# Shaping a minibinder against a CheW domain protein

The starting design was a 72-residue minibinder set against a CheW domain protein from Gemmatirosa kalamazoonensis. All structures and binding outcomes described here came from computational prediction, not from experiment.

Target sequence: MLVRVSDDRLALPVRDVLEVLRARDTMPVPGTPPWVRGLLALRGTLVPVADLARRGGIATDVPWLVVVERDGRRAALGVLAIDGVHPVEDGERPPLGHPRDTLPRRASVRLLPREVGTATTAGLPAAADVLDVGALFEELFEGE

Starting binder sequence: FSHPNRIRVRVKDRIFVIERKKKAVHLIPLVNGKPAGQTVVPKSLFGNDDAIVEALVQFLADKYGGPVEEID

The two are predicted to dock like this:
Amino acid sequence: MLVRVSDDRLALPVRDVLEVLRARDTMPVPGTPPWVRGLLALRGTLVPVADLARRGGIATDVPWLVVVERDGRRAALGVLAIDGVHPVEDGERPPLGHPRDTLPRRASVRLLPREVGTATTAGLPAAADVLDVGALFEELFEGE
Amino acid sequence: FSHPNRIRVRVKDRIFVIERKKKAVHLIPLVNGKPAGQTVVPKSLFGNDDAIVEALVQFLADKYGGPVEEID
Repeated sequence: MLVRVSDDRLALPVRDVLEVLRARDTMPVPGTPPWVRGLLALRGTLVPVADLARRGGIATDVPWLVVVERDGRRAALGVLAIDGVHPVEDGERPPLGHPRDTLPRRASVRLLPREVGTATTAGLPAAADVLDVGALFEELFEGE
Repeated sequence: FSHPNRIRVRVKDRIFVIERKKKAVHLIPLVNGKPAGQTVVPKSLFGNDDAIVEALVQFLADKYGGPVEEID
């Protein structure tokens, strides 16, 4: 899944994505960094909200939450836009990086041309970094 | 967990108060025995305040990586 978090796009592993929500109110948690917006009530659970745009240096409220799950833990990732599920070439490359953000990136992938011919498809970069969900979760959740 | 309106819990070296109020359940971290802010979970988001307490306990266990134990 391709998402936009600044003037950059990231790939989220589709296997980690549970659902997409429009942004809604969160309950602040004292002592967390500004990019941790608080807790979201989701189906009888409380899920932390990580604003990836704010972590990347953008002070605009995010319209979208991507709920991800890893190792039995859930978080909602705040993003500026969702470009959808996009086919990628087999094999991962070293991360491209981005000079202005601190988001954890574990690899990059090359995007395959889509035959749909939409403006969204035509506007996509040739490659995108893969968000390191494991590293992000190590920051959100302290280990035992 | 007991059902009084106010309980203290520990996860690793951190202590929190969970307080049931009329319209919400509050999570209050203690730093050196003093309240250090709060998280307010409205009852309207859950079916009852027991469900909120359970959700808060699970969040603390996930966040701090250990079991949550009620303390006196």

The binder's fourth strand and the following loop lay along the target, with T39 hydrogen-bonded to the backbone of target P28, and V41, P42 and L45 resting on target M27. Binder F46, A55 and L56 gathered around target L46, while F59 met target L39. The end of the binder's first helix, together with K12 and R14, held the target's C-terminal tail, L140 to E144.

## The rim near target P30

The first design carried Q38E and showed no real change in predicted binding. Glutamine and glutamate alike only grazed target P28 and P30 from a binder loop, so the added charge apparently had little to act on. The edit was not kept.

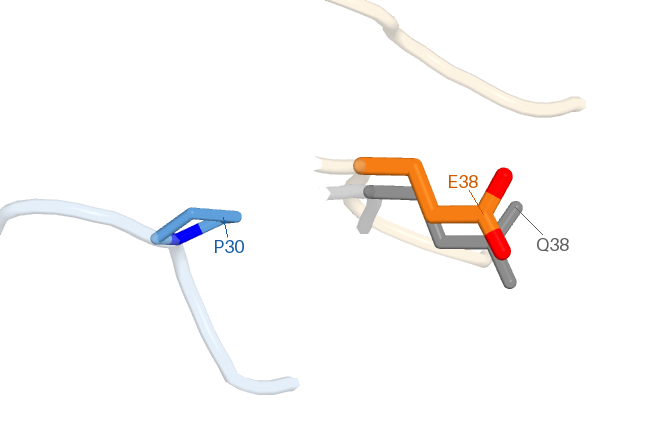
Q38E near target P30, with the old side chain in gray, the new one in orange and target residues in blue. Each close-up shows one of several predicted models, with close polar atoms joined by dashes; some don't hold up in repeat predictions, and the text doesn't count them.

## The helix face

L56Q was predicted to weaken binding sharply. The binder's helix had set this leucine against target L46, and with glutamine no reliable bound arrangement emerged. A polar amide was probably a poor partner for that hydrocarbon side chain.

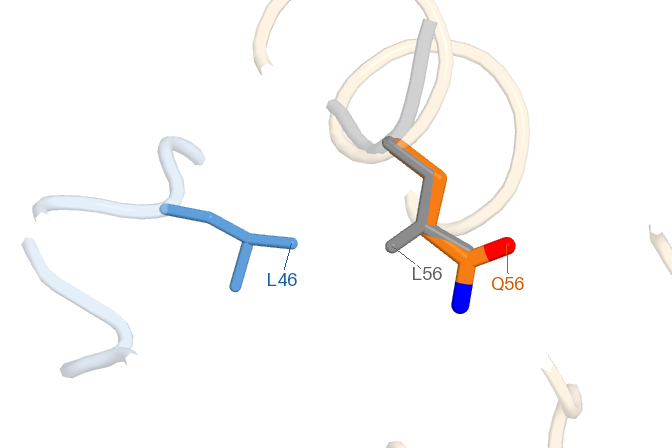
L56Q beside target L46.

With K63W, the design outperformed the starting binder in silico. The lysine, near the end of the helix, had hydrogen-bonded to the backbone of target L140. Tryptophan gave up that bond, kept the main-chain bond to target E142, and nestled against target T32, V36, P48, L140 and F141. Covering this mostly nonpolar pocket with a broad ring seems to have outweighed both the lost bond and the loosening of binder Y64 from target E142. This became the best design so far.

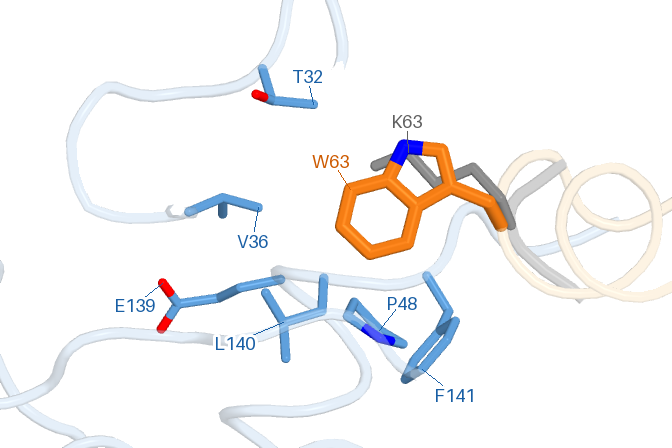
K63W among target T32, V36, P48, E139, L140 and F141.

A55F underperformed the best design so far by a wide margin in silico. Alanine had sat against target L46, whereas the phenylalanine design found no dependable pose. The helix likely lay too close to the target here to admit a ring.

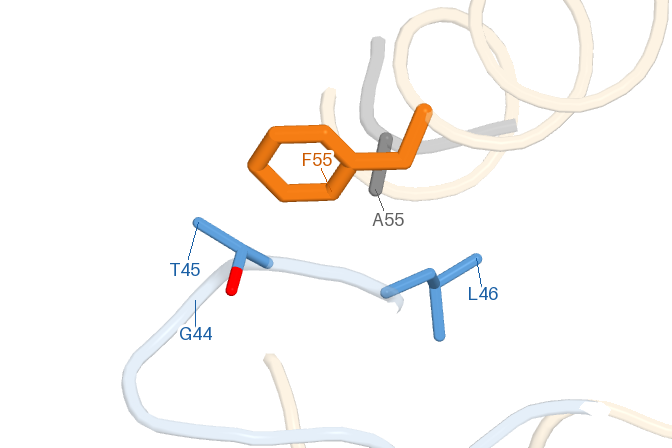
A55F with target G44, T45 and L46.

The next design combined P29Q and A55Y, and its predicted binding was far weaker. Binder P29, in the third strand, had touched target P30, and A55 had touched target L46; afterward the binder could not be placed with confidence. Crowding at position 55 would fit the phenylalanine result, but the two edits' effects could not be separated. Both were dropped.

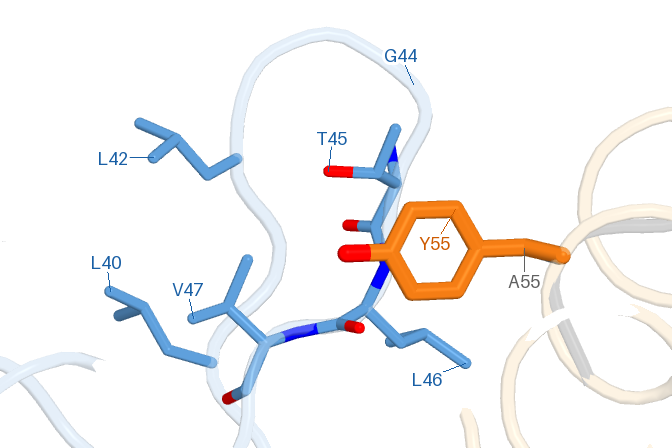
A55Y overlaid on the earlier design's pose, with target L40, L42, G44, T45, L46 and V47.

## The strand facing target E142

R14G was predicted to weaken binding greatly. From the binder's second strand, arginine had formed a salt bridge with target E142, and glycine made no lasting contact. The damage spread: binder K12 lost its bond to target G143, D62 left target F141, and W63 lost its main-chain bond to target E142. The salt bridge may have been holding the whole tail in place.

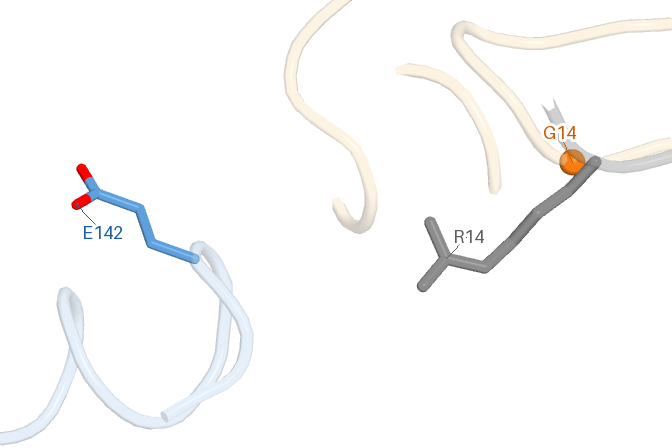
R14G opposite target E142.

R14Y also underperformed in silico, though less severely. Tyrosine lay against target E142 and hydrogen-bonded to it, but could not supply a positive charge. A neutral partner appeared to be only a partial substitute, and arginine stayed.

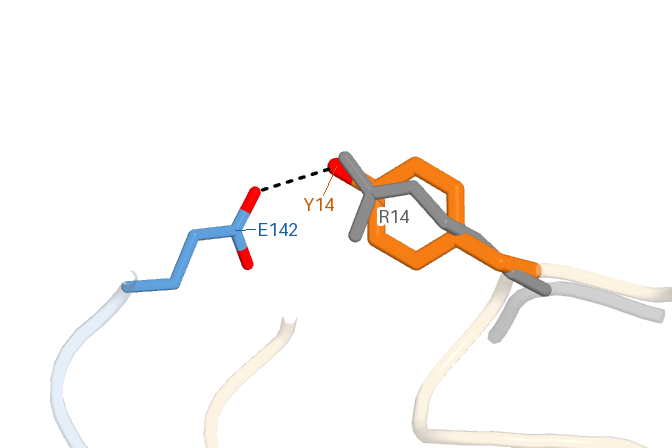
R14Y opposite target E142.

## Around target L46

For L56F, the prediction was stronger binding. Phenylalanine leaned on target L46 just as leucine had, so no new partner explained the gain. The larger nonpolar surface may have fitted more snugly, consistent with the poor showing of glutamine here. The best design so far now carried K63W and L56F.

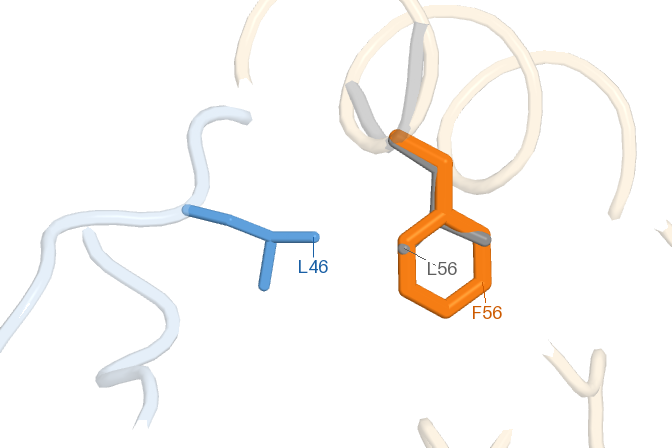
L56F beside target L46.

## The outer loops

H3N left predicted binding essentially unchanged. Neither histidine nor asparagine made steady contact with the target from this loop near the binder's N-terminus, and the edit was set aside.

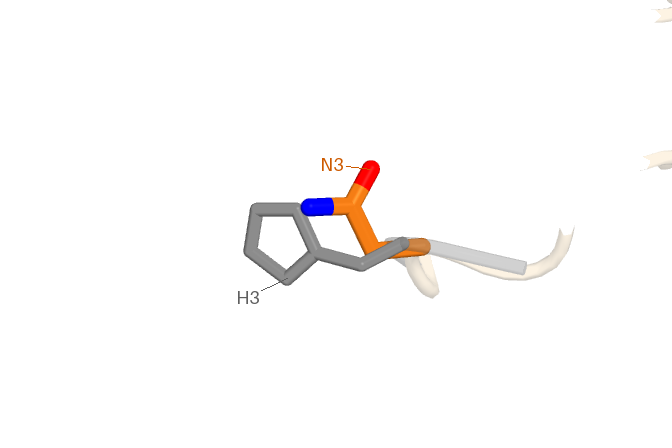
H3N, with no target residue close enough to draw.

Q38E, tried again on the best design so far, performed about level with it in silico. Both side chains still only brushed target P28 and P30, and glutamine was retained.

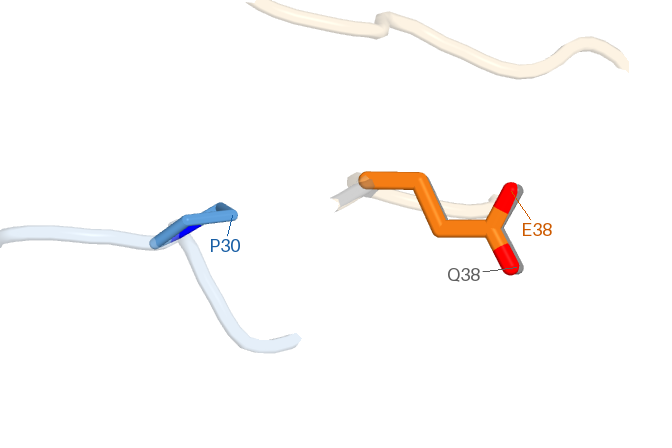
Q38E near target P30.

## Along the target's tail

K12I brought a large drop in predicted binding. From its loop, the lysine had hydrogen-bonded to the backbone of target G143 and lain against target E144. Isoleucine held neither, and the salt bridge from binder R14 to target E142 vanished too. A branched hydrocarbon seems ill suited to this acidic tail, where the two basic residues may have supported each other.

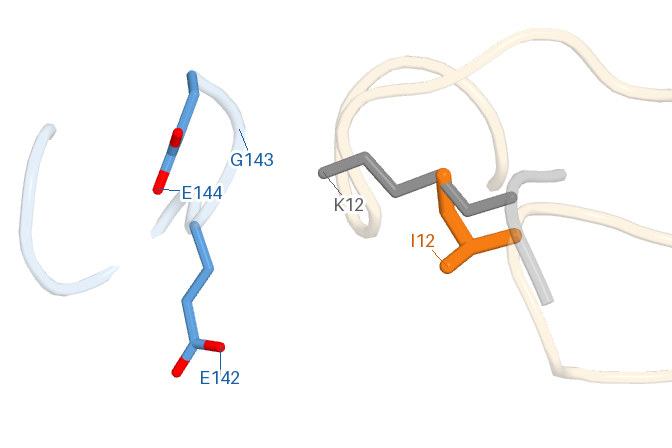
K12I with target E142, G143 and E144.

Y64R neither outperformed nor underperformed appreciably in silico. At the end of the helix, tyrosine had only skimmed target E142 and G143, while arginine made a salt bridge to E142. However, binder W63 gained target V29 at the cost of V36, P48 and L140. The new charge pair may have been offset by poorer seating of the tryptophan, and tyrosine remained.

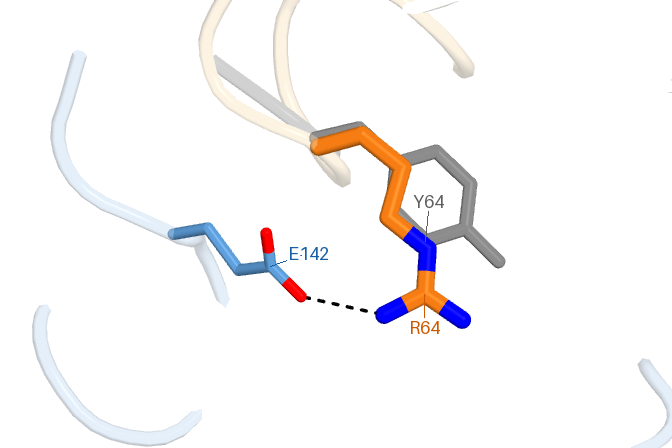
Y64R beside target E142.

## Surface loops beside the interface

Together, G47K and E69K were predicted to strengthen binding. Neither loop position touched the target steadily before or after, and the one new contact was between binder D62 and target R73. Added positive charge might suit the acidic tail from a distance, but the contacts did not explain the gain, and neither edit was tested alone. Both joined the best design so far.

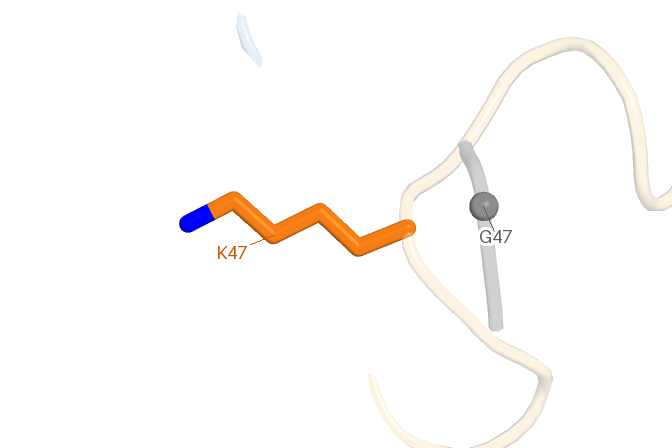
G47K, with no target residue close enough to draw.

## The helix end and the tail

G65S made little difference to predicted binding. Glycine, just past the helix, had lightly touched target E142, G143 and E144. Serine hydrogen-bonded to target R73 and the backbone of E142, and rested against E144. Such bonds may merely have replaced bonds to water, and the edit was not carried forward.

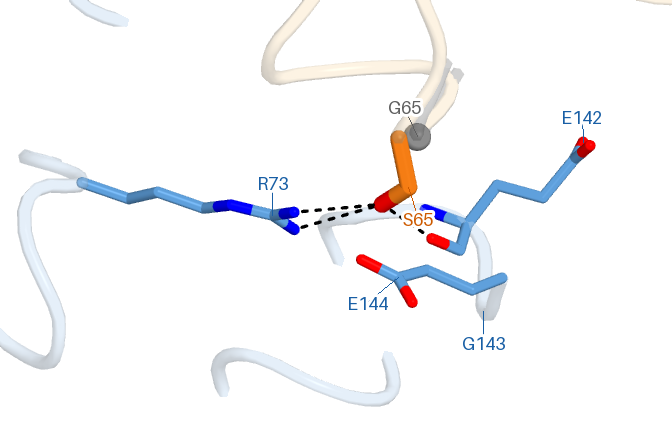
G65S with target R73, E142, G143 and E144.

R14Q underperformed heavily in silico. Glutamine lost the salt bridge to target E142 and found no steady partner. Binder K12 also released target G143, although W63 picked up target T32. All three replacements suggested that position 14 needed both reach and positive charge, with tyrosine perhaps faring least badly because it still reached the glutamate.

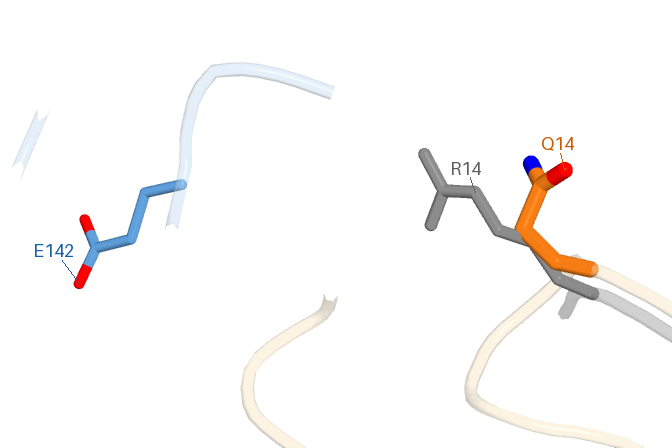
R14Q opposite target E142.

Y64N was predicted to weaken binding substantially. In the best design so far, tyrosine lay against target E142, but asparagine made no lasting contact. Binder K12, R14 and D62 lost their links to target G143, E142 and R73, respectively, while W63 gained target T32. Since arginine had been tolerated here, a long side chain probably mattered more than an aromatic one.

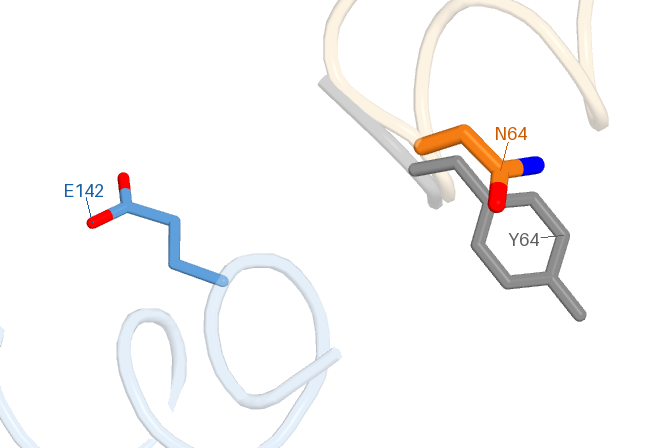
Y64N beside target E142.

## What the target wants from a binder

The best design overall carried G47K, L56F, K63W and E69K. It far outperformed the start in silico, with a confidently predicted interface.

Final binder sequence: FSHPNRIRVRVKDRIFVIERKKKAVHLIPLVNGKPAGQTVVPKSLFKNDDAIVEAFVQFLADWYGGPVKEID

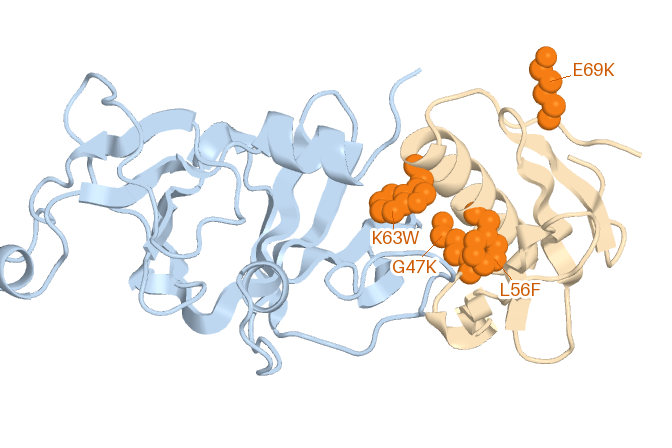
The final complex, with the target in pale blue, the binder in pale orange and the side chains that differ from the start as orange spheres.

The predictions favored nonpolar cover for the target's hydrophobic surfaces: tryptophan at binder position 63 against target V36, P48, L140 and F141, and phenylalanine at 56 beside a small alanine at 55 against target L46. Binder T39, V41, L45, F46 and F59 completed the surface around target M27, L39, A41 and L46, though they were never varied.

At the acidic tail, the predictions favored basic K12 and R14, both salt-bridged to target E142 in the final model, and a long side chain at 64. Lysines at 47 and 69 were favored as a pair, for uncertain reasons. The changes to avoid, as modelled, were a bulky ring at 55, a polar residue at 56, loss of positive charge at 12 or 14, and a short side chain at 64.